User: The target is a GNAT family acetyltransferase from Lachnospiraceae: MIQRDDILSMEFLKKTEFTGSHQGMRYRLESVSREEGKVLLATVWPEPFNFVTTPEEKKQREEFTFDEDGVTDAVAWMNDRLFEDREQWQDSRRNWDQCLHLEV

The starting minibinder is: SKKLRKIIAKLKAIKEATLFDMRFVKRQYKRHLKKAEKDKDISEDMKKLMKNHHKTQFKKEMKVLRKVLKDVKKKLKKAKKKLKKALAKSN

In silico complex, binder last:
Amino acid sequence: MIQRDDILSMEFLKKTEFTGSHQGMRYRLESVSREEGKVLLATVWPEPFNFVTTPEEKKQREEFTFDEDGVTDAVAWMNDRLFEDREQWQDSRRNWDQCLHLEV
Amino acid sequence: SKKLRKIIAKLKAIKEATLFDMRFVKRQYKRHLKKAEKDKDISEDMKKLMKNHHKTQFKKEMKVLRKVLKDVKKKLKKAKKKLKKALAKSN
């Protein structure tokens, strides 16, 4: 499971994104400025490719409050994705050629 | 052998995307290091945390991509051999 302690402080998240991976799922936590103020944006996608290279339809996103409660909620959400889509994450590791939607 | 040519084209595209991703990951890491050094509003401890985190992720991401590159090169070599055999038989 992803733990809150795997992730660094809110001070860190104000300055740069946090990225990690767990059992074939990659994840990214970042601050995003909205009209109402900052939000915490969580994105998950399958290994092995980077955020930029991975097609948008493979990405799942959710917004949370930009505070410790929001990070706790983001961790819970990422673990829900990890568990509920477990076969997808394991399949992506074995079938990495499916992650790019390259037509030939 | 039309199917084999499609497989080879797909594998070549995956290889190029993997190489692109590896270059991007390296460039992104360098940008993160420069951003941390330039930021006058962060403590030395925070600067160290930022640099260490991005270095660790860079190493992990490159390791995964190197494995993909190795595997795609192997599959491409095998597919090209199969195509060469198929073309020789049809001649």

Where do they meet?

Advisor: Binder helix 1 lies against target Asn50, Thr53 and the C-terminal tail. Helix 2 runs past target Phe12, Thr19, Arg26, Pro48, Phe49 and Trp96. All structures and outcomes here are predictions rather than measurements, so real binding may differ.

User: Each trial builds on the best design so far. What happens with D21E and M46F?

Advisor: Computed binding falls sharply, so neither swap is kept. In helix 1, the longer Glu21 retains aspartate's hydrogen bonds to target Asn50 and Thr53. In helix 2, Phe46 meets target Glu11 and Phe12, as methionine does. These contacts don't explain the drop.

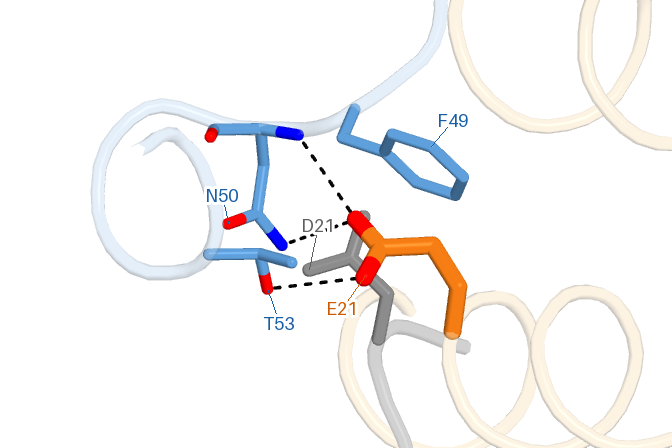
D21E beside target Phe49, Asn50 and Thr53, with the old side chain gray, the new one orange and target residues blue. Throughout, dashed lines are the polar contacts of just the one model drawn; the text goes by what most predictions agree on, which may be fewer bonds.

User: What about V25M and M46Y?

Advisor: Predicted binding is greatly reduced. Binder Met25 still touches target Asn50, and Tyr46 adds hydrogen bonds to target Ser9 and Phe12. However, helix 2 loses contacts with target Thr16 and Thr19, suggesting that the rigid ring fits less easily than flexible methionine.

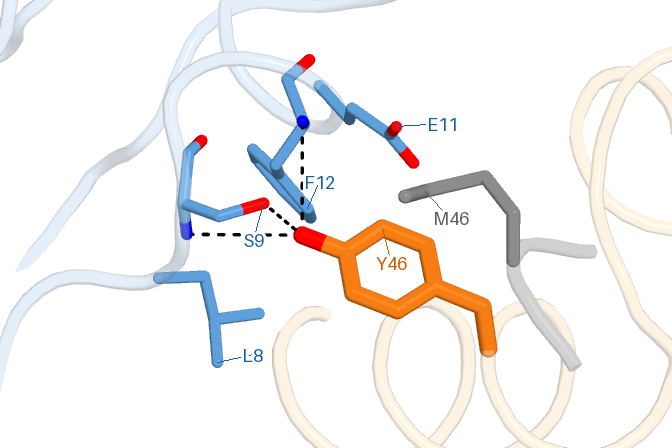
M46Y with target Ser9, Glu11 and Phe12.

User: And K6F with V68A?

Advisor: This pair is predicted to be very harmful. Binder position 6 hardly reaches the target with either side chain. In helix 2, Ala68 keeps target Pro48 and Trp96 but loses Phe49, probably leaving a hydrophobic patch underfilled.

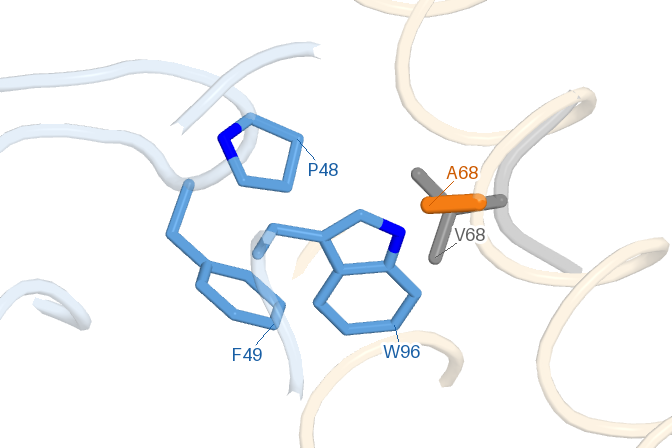
V68A with target Pro48, Phe49 and Trp96.

User: How do H32F and L49E fare?

Advisor: Computed binding goes down. Binder Phe32 rests against target Thr16 and Glu17 but cannot make histidine's hydrogen bond to Glu17, which may be the cost. Binder position 49 stays peripheral, grazing target Leu8 instead of Phe12.

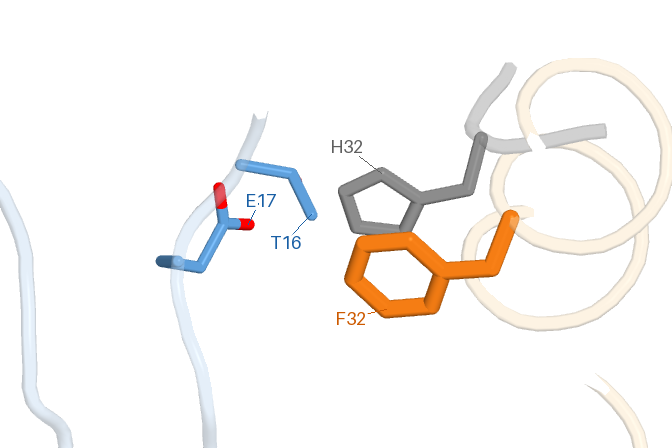
H32F with target Thr16 and Glu17.

User: What if D21E comes with H32K?

Advisor: A much weaker binder is expected. Binder Glu21 hydrogen-bonds to target Asn50 but loses Thr53. Binder Lys32 scarcely reaches target Glu17, so its complementary charge apparently does not replace histidine's hydrogen bond.

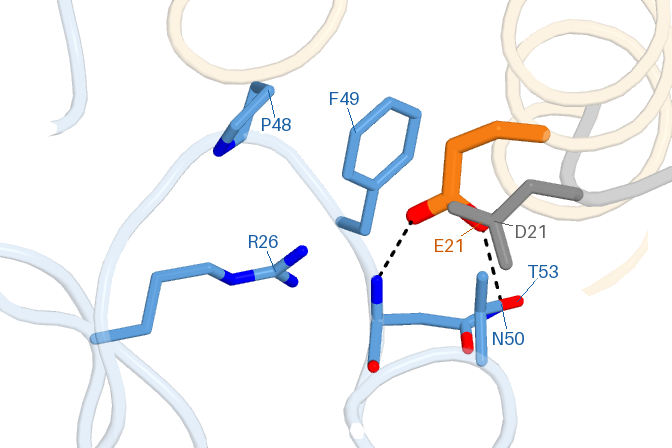
D21E with target Phe49, Asn50 and Thr53.

User: What do V25E and L65G do?

Advisor: They reduce predicted binding. Binder position 25 trades packing against target Asn50 for a hydrogen bond, while Gly65 loses leucine's contact with target Phe49. Glycine may also loosen helix 2.

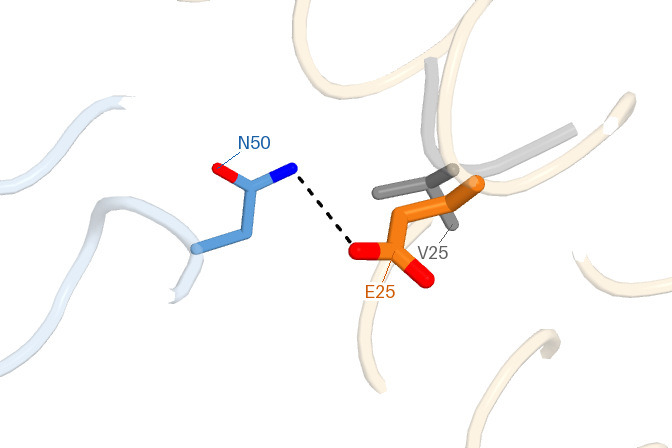
V25E with target Asn50.

User: And A9K with V64Y?

Advisor: Computed binding drops steeply. Binder Lys9 loses alanine's faint contact with target Val104, and Tyr64 sits against target Pro48, as valine does. Contacts elsewhere rearrange, perhaps to accommodate the ring, but no clear cause emerges.

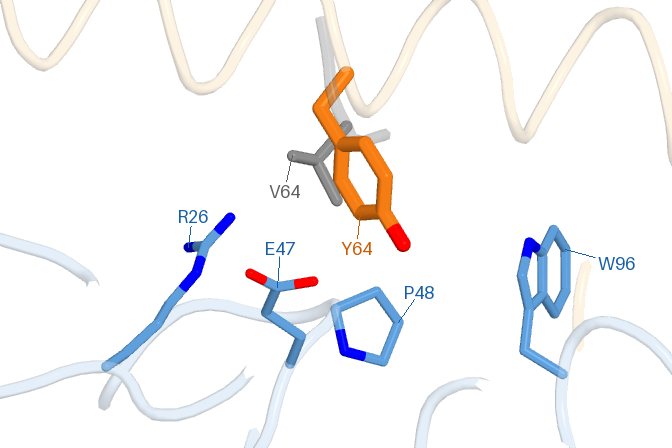
V64Y with target Arg26, Pro48 and Trp96.

User: How about K10V and L65Y?

Advisor: The pair is predicted to be harmful. Binder position 10 moves from target Val104 to Leu102. Binder Tyr65 keeps target Phe49 and adds a hydrogen bond to the Asn50 backbone, so the contacts leave the decline unexplained.

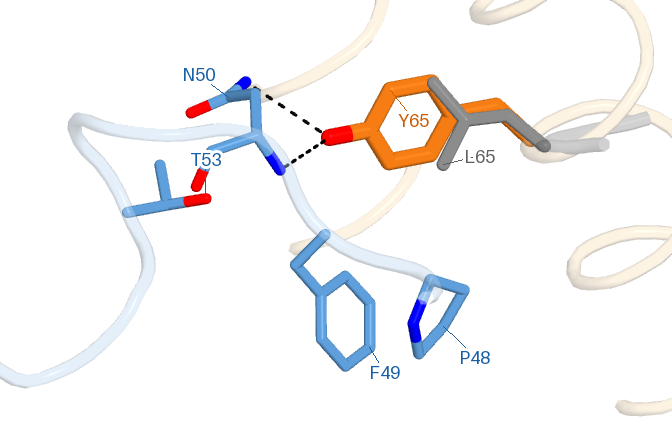
L65Y with target Phe49 and Asn50.

User: What follows from A13W and E61D?

Advisor: Predicted binding is reduced. In helix 1, bulky Trp13 loses alanine's contact with target Leu102. In helix 2, Asp61 preserves the salt bridge to target Arg26 but no longer lies against it, plausibly because it is shorter.

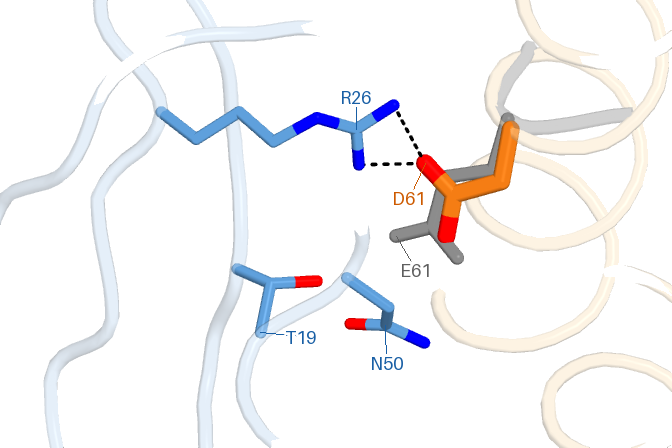
E61D with target Thr19, Arg26 and Asn50.

User: And K10Y with F24V?

Advisor: Computed binding goes up, making this the best design so far. In helix 1, Tyr10 meets target Cys99 instead of Val104, while the smaller Val24 keeps target Val52 and releases Asn50. Binder Ile7 gains target Glu103, although Glu61 loses its salt bridge. A ring may suit the partly hydrophobic tail better than lysine, but either swap could be responsible. Both carry forward.

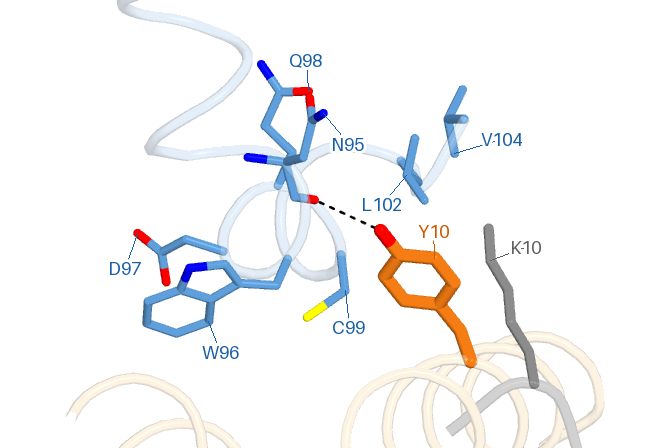
K10Y with target Cys99, Leu102 and Val104.

User: What about D39E and L49R on that design?

Advisor: The result is expected to be a weaker binder. In the binder's loop, Glu39 preserves aspartate's salt bridge to target Lys15, and Arg49 remains marginal, like leucine. The cost may lie farther away, where binder Lys75 loses a salt bridge to target Asp97 and the tail contacts rearrange.

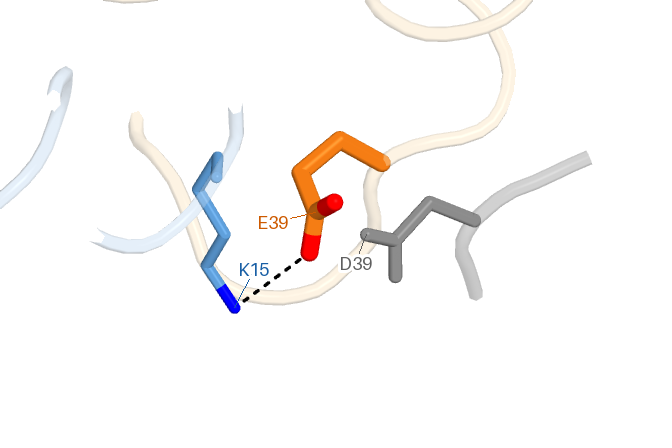
D39E with target Lys15.

User: How do I14Y and A17L fare?

Advisor: Predicted binding is improved, and both swaps join the best design so far. In helix 1, Tyr14 keeps isoleucine's contact with target Trp96 and also reaches Phe49. Binder Leu17 offers that same phenylalanine more hydrocarbon than alanine does. Together they probably fill this aromatic patch more fully, while binder Tyr10 moves onto target Leu100.

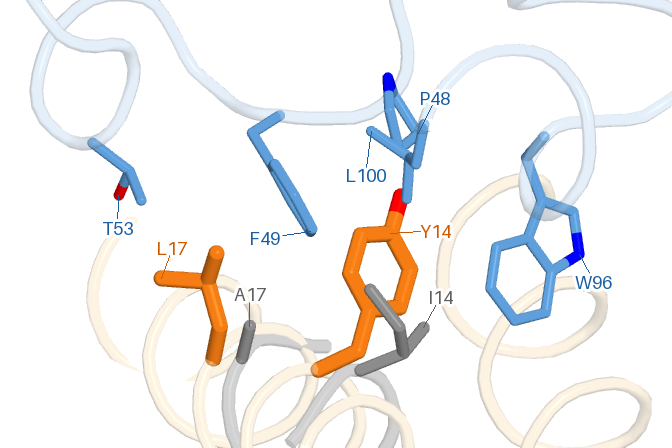
I14Y and A17L with target Phe49, Trp96 and Leu100.

User: What happens with L17Y and E61P?

Advisor: Computed binding goes far down, and the binder shifts. Its Tyr17 keeps target Phe49 and adds a hydrogen bond to the Thr53 backbone. Binder Pro61 forfeits glutamate's salt bridge to target Arg26, present again in the best design so far, and its hydrogen bond to Asn50. Proline may also distort helix 2.

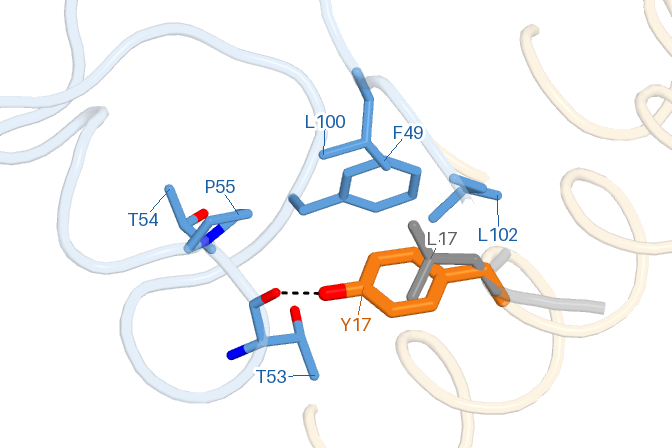
L17Y with target Phe49 and Thr53.

User: And Y10M with H53L?

Advisor: These swaps are predicted to be very harmful. Binder Met10 loses target Leu100 and only brushes Cys99. In helix 2, His53 touches target Phe12, Phe18 and Thr19 and hydrogen-bonds to the Thr19 backbone, whereas leucine reaches only target Leu8. Losing that polar ring plausibly contributes.

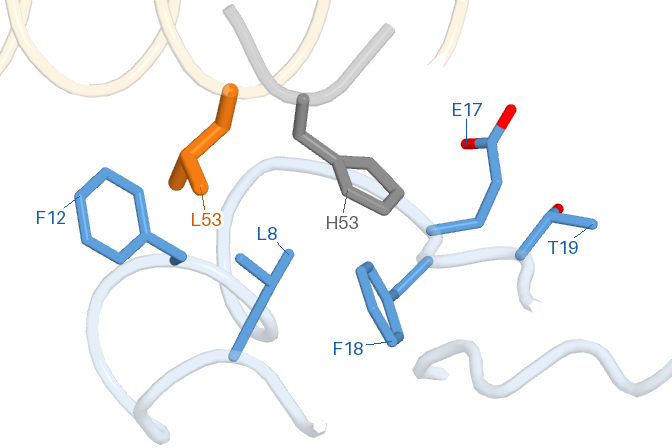
H53L with target Leu8, Phe12, Phe18 and Thr19.

User: What do D21F and V72Y do?

Advisor: They sharply reduce predicted binding. Binder Phe21 still touches target Phe49 and Thr53 but cannot supply aspartate's hydrogen bonds. Binder Tyr72 keeps valine's partner, target Trp96, yet the binder shifts and its Tyr14 loses both aromatic partners.

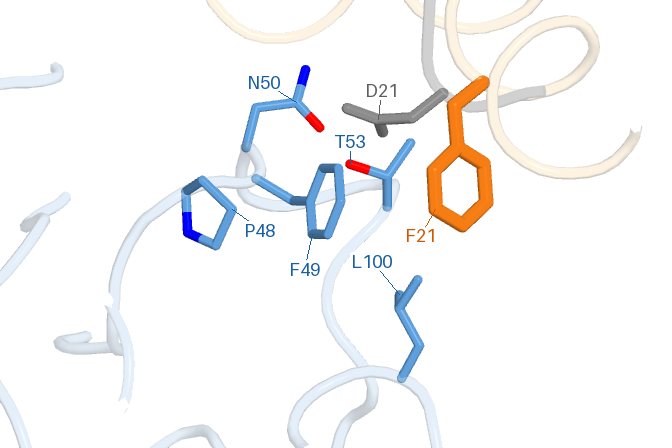
D21F with target Phe49, Asn50 and Thr53.

User: How about Q57D with V72Y?

Advisor: A far weaker binder is expected, sitting differently on the target. Binder Asp57 keeps target Thr19 and gains a salt bridge to Arg26, while Tyr72 leaves target Trp96 and merely skims Lys15. Both trials containing Tyr72 move the binder, hinting that the ring is too large, though neither isolates it.

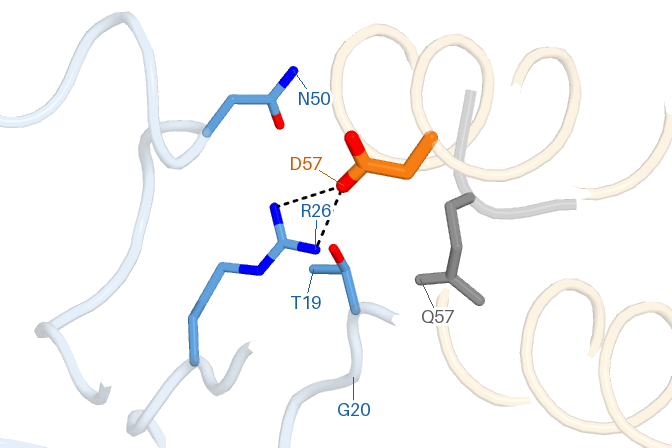
Q57D with target Thr19 and Arg26.

User: Which design is best overall?

Advisor: The one carrying K10Y, I14Y, A17L and F24V. Its predicted binding is greatly improved over the start, and its interface is modelled with confidence.

Its sequence is: SKKLRKIIAYLKAYKELTLFDMRVVKRQYKRHLKKAEKDKDISEDMKKLMKNHHKTQFKKEMKVLRKVLKDVKKKLKKAKKKLKKALAKSN

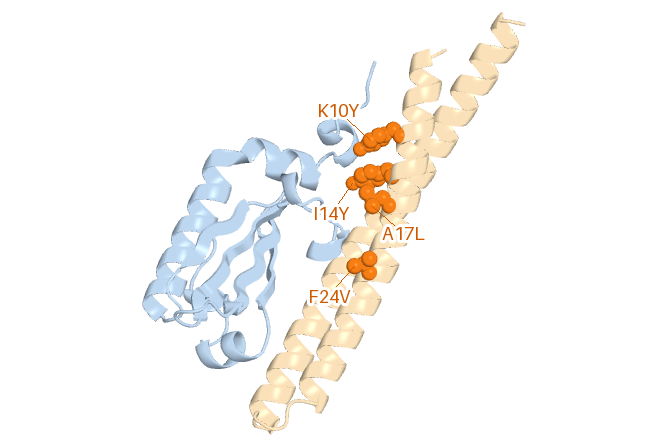
The final complex, with the target pale blue, the binder pale orange and side chains that differ from the start as orange spheres.

User: What does this target want from a binder?

Advisor: The predictions favor aromatic and hydrophobic side chains on helix 1: Tyr10, Tyr14 and Leu17 across target Leu100, Trp96 and Phe49, with a compact Val24 at target Val52. On helix 2, they favor keeping aliphatic Val64, Leu65, Val68 and Val72 over target Pro48, Phe49 and Trp96, and flexible Met46 beside target Phe12.

They also favor retaining the binder's polar contacts: Asp21 with target Asn50 and Thr53, His32 with target Glu17, His53 with target Thr19, and Glu61 with target Arg26.

Because the swaps come in pairs, individual blame is uncertain. Still, the predictions argue against rings at binder positions 46, 64, 65 and 72, shrinking 65 or 68, a charge at 49, proline at 61, and replacing Asp21 with glutamate or phenylalanine.